The target is profilin from Percomorphaceae.

Target sequence: MSWDQYISNLLTPNEDGSMVIQHAAICGIATESVWASSTGFNVTPEEIKKLMSNRANFSKCGPFIAGKKCMMLRDDLDEEKMYTLQLRTSTDAEGNNYSVCVGKTLSALIIVQGYKDVSGGPICTKLYKIVDYLREQNI

Starting minibinder: ESYREALERLKREIRRIFEGEIERHRREYEEWKRENPEASEEDDEEFEAFIRELERHDEEFLEALN

Backbone model:
Amino acid sequence: MSWDQYISNLLTPNEDGSMVIQHAAICGIATESVWASSTGFNVTPEEIKKLMSNRANFSKCGPFIAGKKCMMLRDDLDEEKMYTLQLRTSTDAEGNNYSVCVGKTLSALIIVQGYKDVSGGPICTKLYKIVDYLREQNI
Amino acid sequence: ESYREALERLKREIRRIFEGEIERHRREYEEWKRENPEASEEDDEEFEAFIRELERHDEEFLEALN
């Protein structure tokens, strides 16, 4: 399966028809570069680098994801059986904020952003399942 | 082991991780309060709101695994 197909799968509605993930990007860990992304979700190399390095400051000054300032809810990115980082964007000028989840495979970071008003649990679980699958495949 | 049994074992493992992390947050907050005796009701309210958000995410995460 190509990385663009993984993006398409993440954006596909759940079996119940619910639309949970609005944007996604798949980034190479070694290269700190975007391999594939949904249109308009512009994750930068600097954002990738920060996610891979020192996250200790995220409780005070959260990271940026595709240009949006985020608050950290929980950092399990290096935790066995999880490999996810749960974030939420700051409220924008229109009063909206979004769930963001980062998953880490052996070779990639996968970053997803939900639609407005979608809670983070379902978003993070959908990403978790793909991360778990890829890690089982040694990817 | 059946699919259902494997799923329930995975959910128990993840729940244990989540619960342990919440316990750590509570312990760290109590330690912070000991170091900051001027801590207020607002600090307590913010902490409990943070914990409730985590608990909500955890419950929804585990439910979505089904």

All structures and binding effects described here come from computation, not experiment.

## Mutant 1

Problem: Taking the starting design as the reference, what does E21S/L65R do?

Solution: Computed binding goes down, and the mutant cannot be placed reliably. In the reference, binder Glu21 in helix 1 forms a salt bridge with target Arg74, while Leu65 in the terminal loop rests on target Thr125 and Tyr128. Either substitution could be responsible.

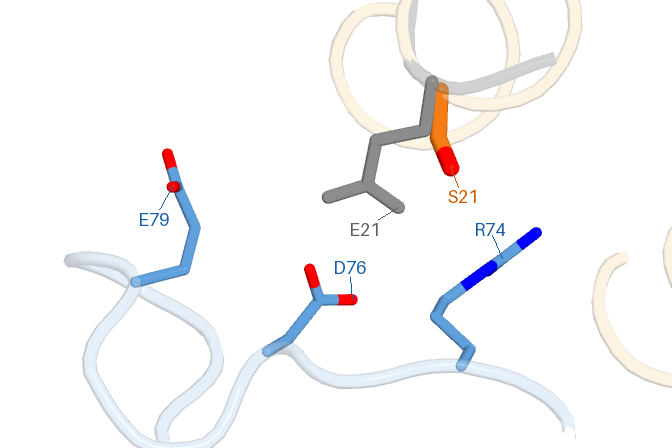
E21S overlaid on the earlier pose near target Arg74, Asp76 and Glu79, with the old side chain gray, the new orange and target residues blue. Dashes in these pictures mark polar contacts in a single prediction; some don't hold up in repeat predictions, and the text doesn't count them.

## Mutant 2

Problem: How does E21F fare alone?

Solution: It scores below the reference, with an uncertain pose. Binder Glu21 lies near target Asp76 and Glu79, but phenylalanine removes that like-charge encounter at the price of the bridge to target Arg74. The bridge probably matters more.

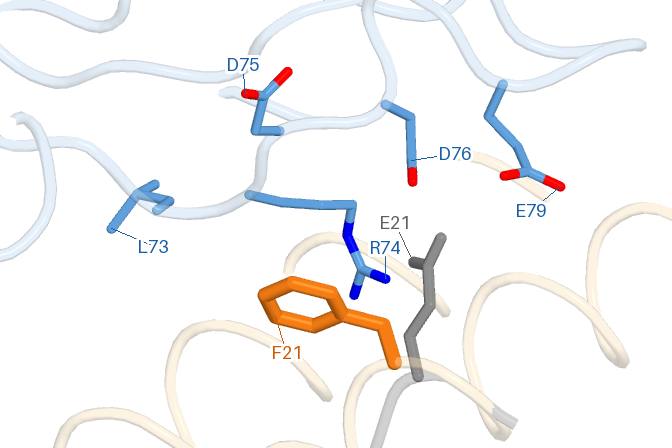
E21F near target Arg74, Asp76 and Glu79.

## Mutant 3

Problem: What follows from A64W, at the end of helix 2?

Solution: A predicted loss, with no dependable pose. Binder Ala64 touches target Thr125 and makes a backbone hydrogen bond with target Lys129. Tryptophan may be too bulky to sit against this helix.

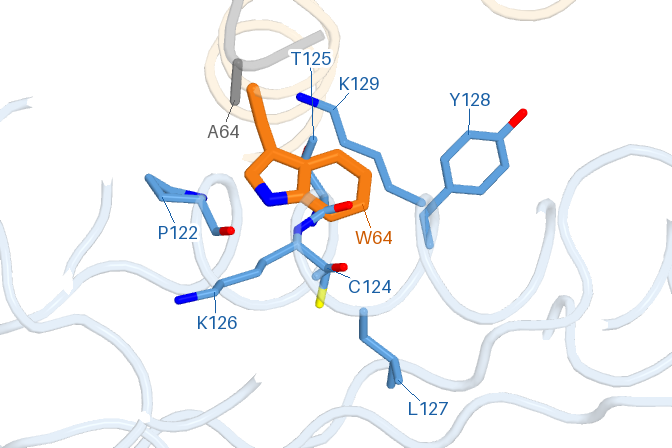
A64W overlaid on the earlier pose near target Pro122, Thr125 and Lys129.

## Mutant 4

Problem: What does L10R change in helix 1?

Solution: The mutant is superior by the score and becomes the reference. Binder Leu10 only grazes target Tyr128, whereas the longer, charged arginine hydrogen-bonds to it and pairs with target Asp132. Binder Ile17 also gains contact with target Glu79. One comparison cannot tell which, if any, of these contacts is needed.

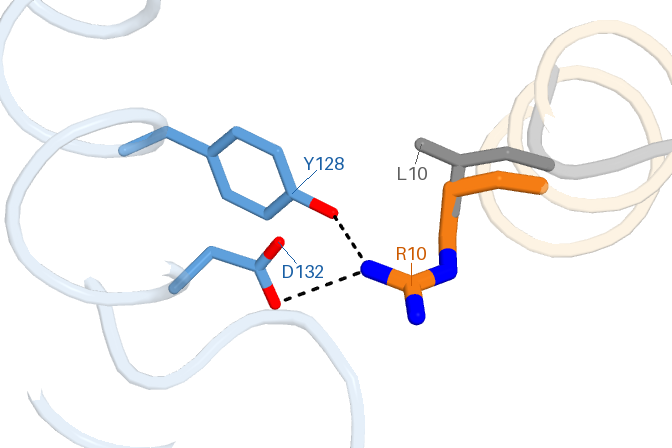
L10R with target Tyr128 and Asp132.

## Mutant 5

Problem: What happens when I14A/F50G shrinks a side chain in each helix?

Solution: Computed binding falls sharply, and the pose becomes unreliable. Binder Ile14 lies against target Met82 and Tyr128, while Phe50 only brushes target Leu73. Alanine offers less nonpolar surface and glycine can loosen a helix, so both are suspects.

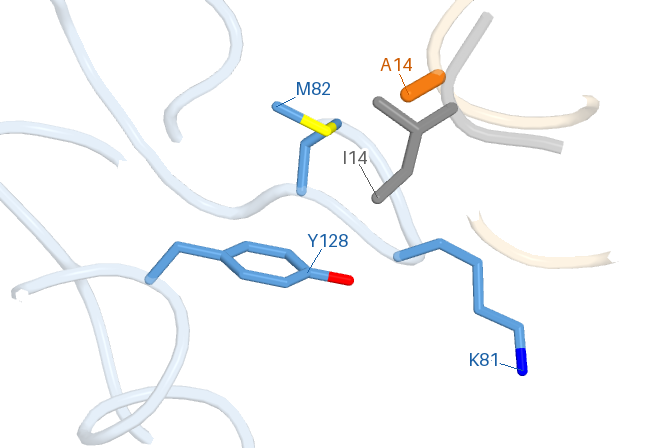
I14A near target Lys81, Met82 and Tyr128.

## Mutant 6

Problem: How does L54D, in helix 2, compare?

Solution: It scores far below the reference, without a trustworthy pose. Binder Leu54 nestles against target Leu73 and Arg74. Despite the nearby positive charge, a short acid probably cannot replace that nonpolar fit and is costly to bury.

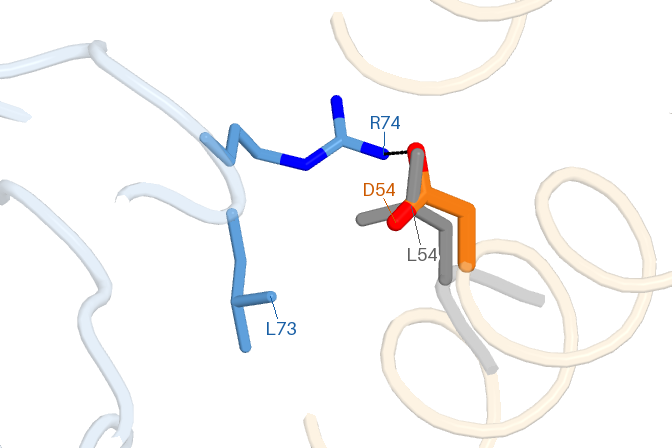
L54D near target Leu73 and Arg74.

## Mutant 7

Problem: I17V/F61L keeps both positions hydrophobic. What results?

Solution: A large predicted loss, and no settled pose. Binder Ile17 contacts target Glu79 and Met82, and Phe61 spans target Met82, Cys124, Thr125 and Tyr128. Smaller side chains may underfill these sites, but their effects cannot be separated.

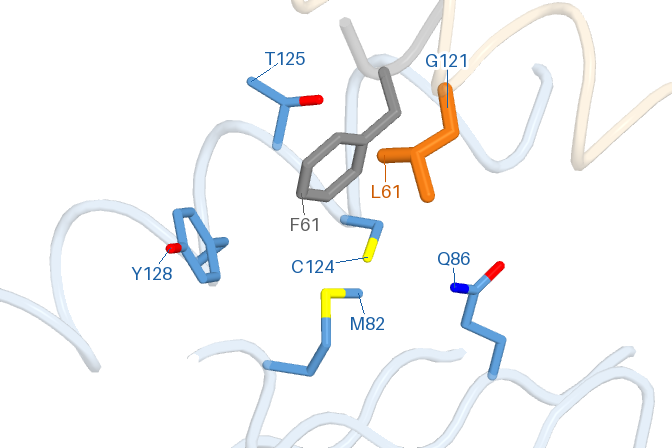
F61L near target Met82, Cys124, Thr125 and Tyr128.

## Mutant 8

Problem: What is the effect of A64L?

Solution: Computed binding rises greatly, making this the reference. Binder Leu64 keeps alanine's contacts and reaches target Pro122, which binder Glu60 now touches too. Binder Ile17 loses contact with target Met82, and Phe61 its backbone hydrogen bond with target Thr125. Leucine seems to fill space that alanine leaves open, without tryptophan's bulk.

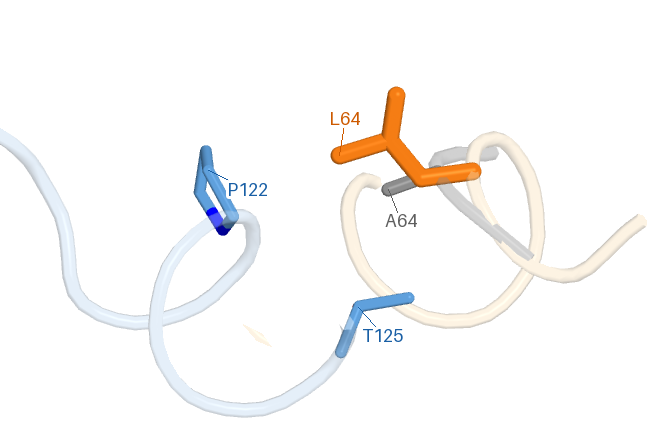
A64L with target Pro122 and Thr125.

## Mutant 9

Problem: How does R16E/H25K, both in helix 1, perform?

Solution: It scores above the reference and replaces it. Binder position 16 makes no lasting target contact before or after, and both histidine and lysine at 25 merely skim target Leu73. The contacts do not explain this gain.

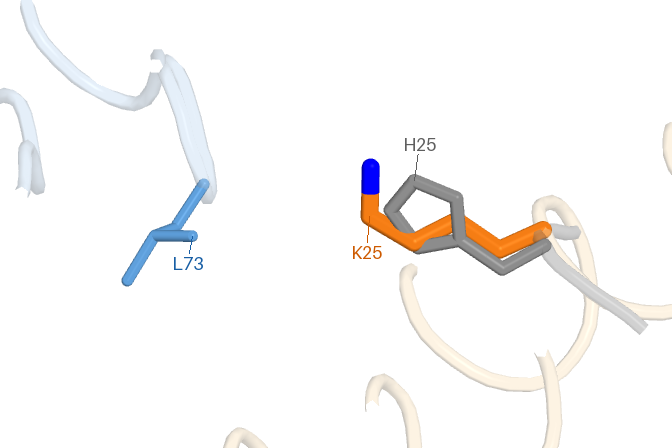
H25K beside target Leu73.

## Mutant 10

Problem: What comes of I17L/E21D, which preserves the chemistry at both positions?

Solution: A predicted gain, and both substitutions carry forward. Binder Leu17 touches target Glu79 and Met82, as Ile17 does in the reference. The shorter Asp21 keeps the salt bridge to target Arg74 while no longer sitting close to target Asp76 and Glu79. Less repulsion is a plausible cause, though neither substitution is tested alone.

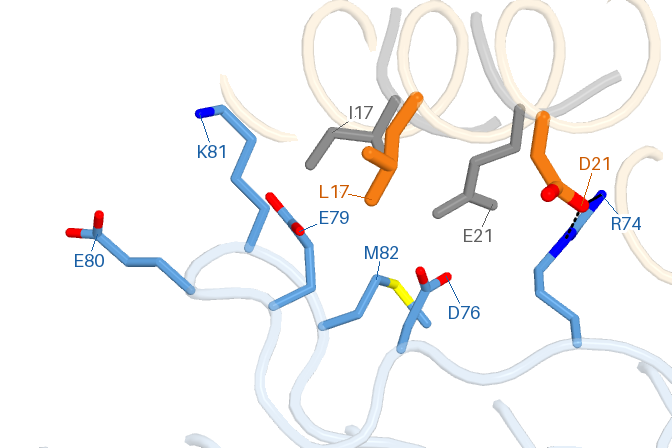
I17L/E21D with target Arg74, Asp76, Glu79 and Met82.

## Mutant 11

Problem: What does E53V do in helix 2?

Solution: It scores about level with the reference, which stays. Binder Glu53 forms a salt bridge with target Arg88, whereas valine just brushes target Leu73. Binder Glu60 gains a hydrogen bond to the backbone of target Gly121. The bridge appears dispensable.

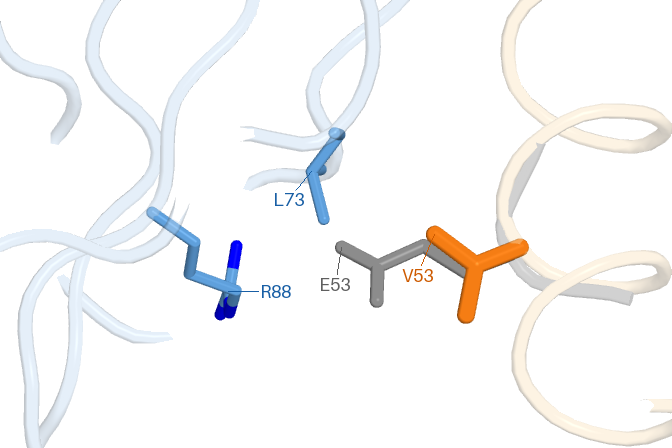
E53V with target Leu73 and Arg88.

## Mutant 12

Problem: Where does L17K/L64V stand?

Solution: It is inferior by the score. Binder Lys17 keeps leucine's contacts and pairs with target Asp76, but approaches the positive target Arg74. Binder Val64 still touches target Pro122 and Thr125, yet loses the backbone hydrogen bond with target Lys129. Charge repulsion or valine's poorer fit in a helix could outweigh the new salt bridge.

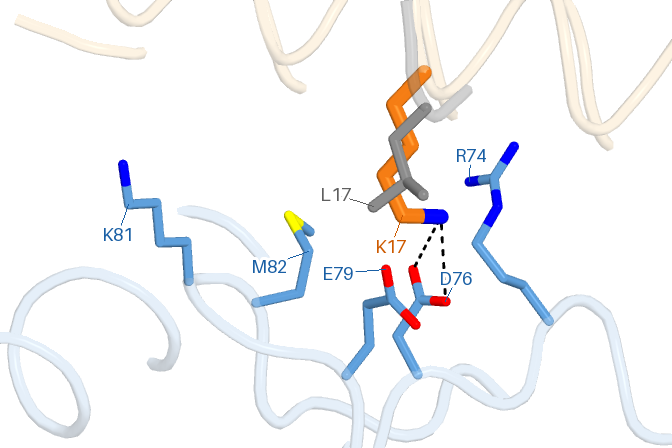
L17K with target Arg74, Asp76, Glu79 and Met82.

## Mutant 13

Problem: How does R56K, in helix 2, affect the design?

Solution: Computed binding is essentially unchanged, so the reference stands. Both positive side chains have only marginal contact with target Ser119, which may explain the indifference.

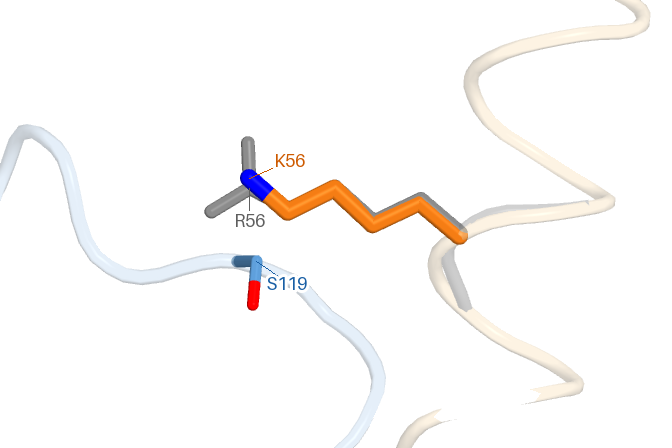
R56K beside target Ser119.

## Mutant 14

Problem: What does K25T/L54V produce?

Solution: A large predicted loss. Binder Thr25 gives up lysine's faint contact with target Leu73 and Arg74. Val54 retains target Leu73 but no longer reaches target Arg74, against which binder Asp21 also stops packing. Together with L54D, this suggests that leucine's reach matters, although K25T may contribute.

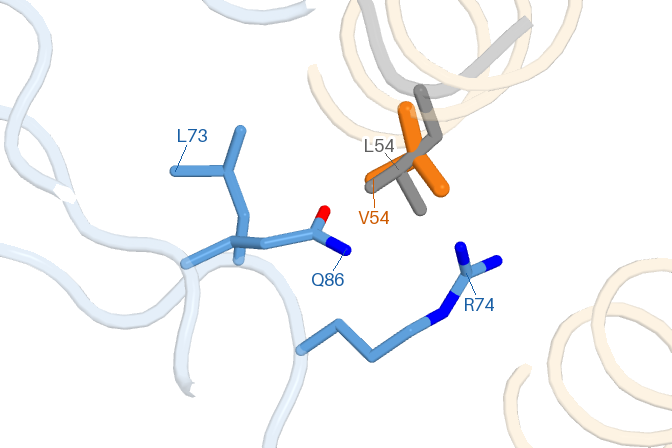
L54V with target Leu73, Arg74 and Gln86.

## Mutant 15

Problem: F61Y adds one hydroxyl group. With what result?

Solution: The mutant is far inferior by the score. Binder Tyr61 touches the same target residues as phenylalanine, but its neighbors suffer: Ile14 loses target Tyr128, Leu17 loses target Met82, and Leu64 loses its backbone hydrogen bond with target Lys129. The hydroxyl may disturb a snug, largely nonpolar site.

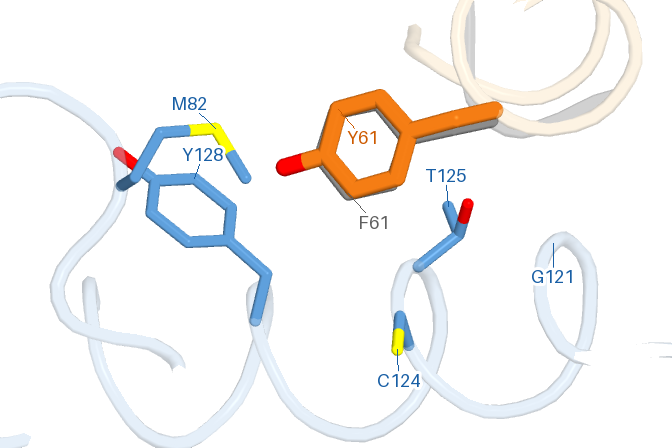
F61Y with target Met82, Cys124, Thr125 and Tyr128.

## Mutant 16

Problem: How does E13D/L65K fare?

Solution: Computed binding drops steeply. Binder Asp13, in helix 1, touches target Lys81 as glutamate does. Binder Lys65 trades leucine's packing against target Tyr128 and Lys129 for a backbone hydrogen bond with the latter, and Leu64 loses target Pro122 and its own hydrogen bond. Lost nonpolar contact is a likely cause, but E13D is not excluded.

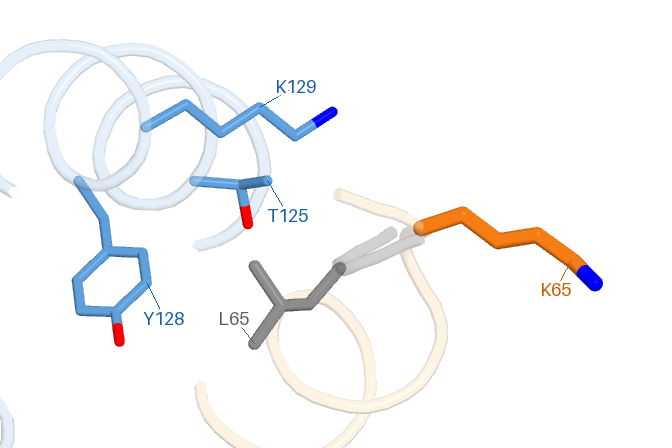
L65K with target Thr125, Tyr128 and Lys129.

## Mutant 17

Problem: What about L65F at the same loop position?

Solution: It roughly ties with the reference and is not kept. Binder Phe65 retains target Tyr128 but not Lys129. Binder Leu64 now leans on both, giving up target Pro122 and its backbone hydrogen bond, while Ile14 loses target Tyr128. Either hydrophobic side chain seems to serve at 65.

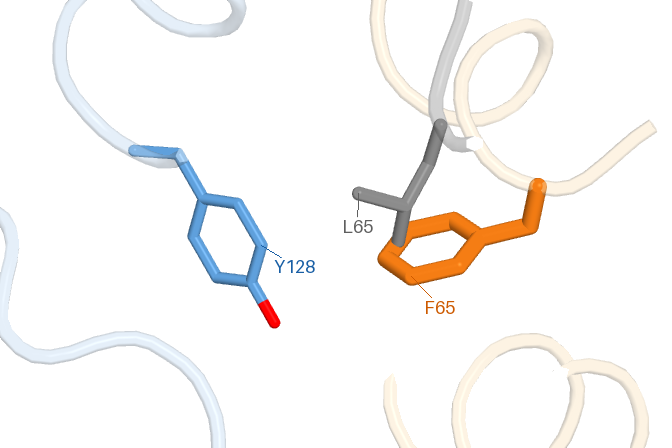
L65F beside target Tyr128, with the old binder overlaid on the new pose.

## Mutant 18

Problem: What does F50M change?

Solution: There is no clear predicted gain or loss, and the reference remains. Binder Met50 touches target Leu73 more lightly than phenylalanine does. Binder Glu53 picks up contact with that leucine, and Phe18 gains a backbone hydrogen bond with target Arg74, perhaps compensating.

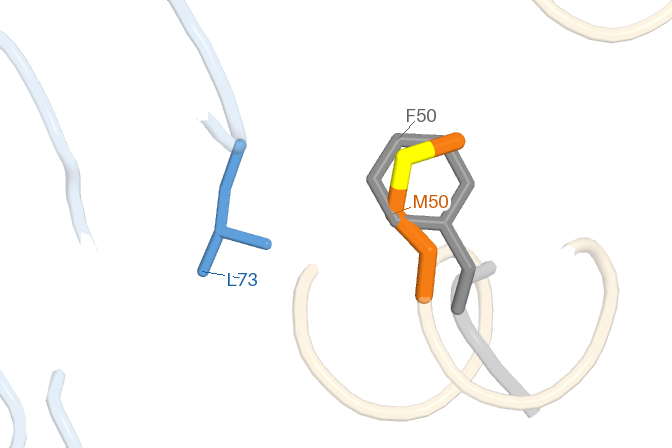
F50M beside target Leu73.

## Mutant 19

Problem: How does R10I compare?

Solution: It scores about the same, so arginine stays. Binder Ile10 scarcely reaches target Tyr128, and both the hydrogen bond to it and the salt bridge to target Asp132 disappear. These bonds thus seem optional here, and contacts alone do not explain the earlier gain from L10R.

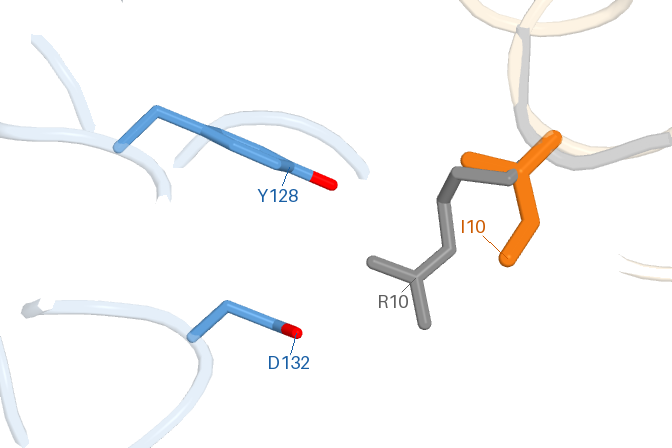
R10I with target Tyr128 and Asp132.

## The resulting design

The best design carries L10R/R16E/I17L/E21D/H25K/A64L. It scores far above the start, and its interface is predicted with confidence.

Final sequence: ESYREALERRKREIRELFEGDIERKRREYEEWKRENPEASEEDDEEFEAFIRELERHDEEFLELLN

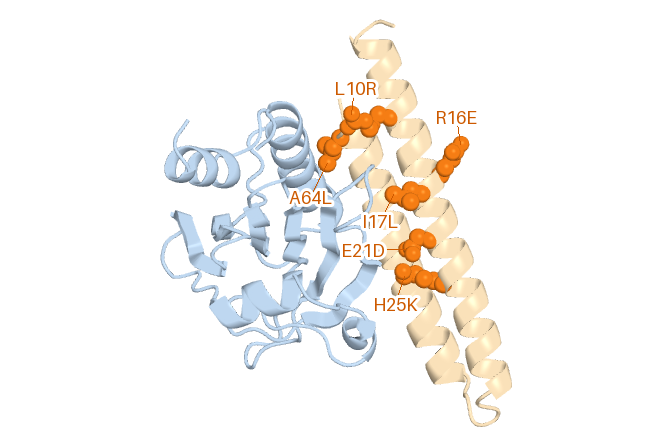
The final complex, with the target pale blue, the binder pale orange and side chains that differ from the start as orange spheres.

## What this target wants

The predictions favor well-fitted hydrophobic side chains on two patches. On the first, binder Phe61 covers target Met82, Cys124, Thr125 and Tyr128, flanked by Ile14 and Leu17, with Leu64 against target Pro122 and leucine or phenylalanine at 65. On the second, binder Leu54 rests on target Leu73 and Arg74.

They also favor an acid at binder position 21 to pair with target Arg74 while staying clear of target Asp76 and Glu79. Binder Phe18 and Asp58 engage that arginine too, and His57 and Glu60 hydrogen-bond to target Gln86 and Ser119, but these four are untested. Positions 10, 50, 53 and 56 each tolerate an alternative.

The clearest things to avoid, by prediction, are aspartate at binder position 54, tyrosine at 61, tryptophan at 64 and phenylalanine at 21. Paired substitutions also caution, less directly, against shrinking the hydrophobic side chains or placing positive charge at 17 or 65.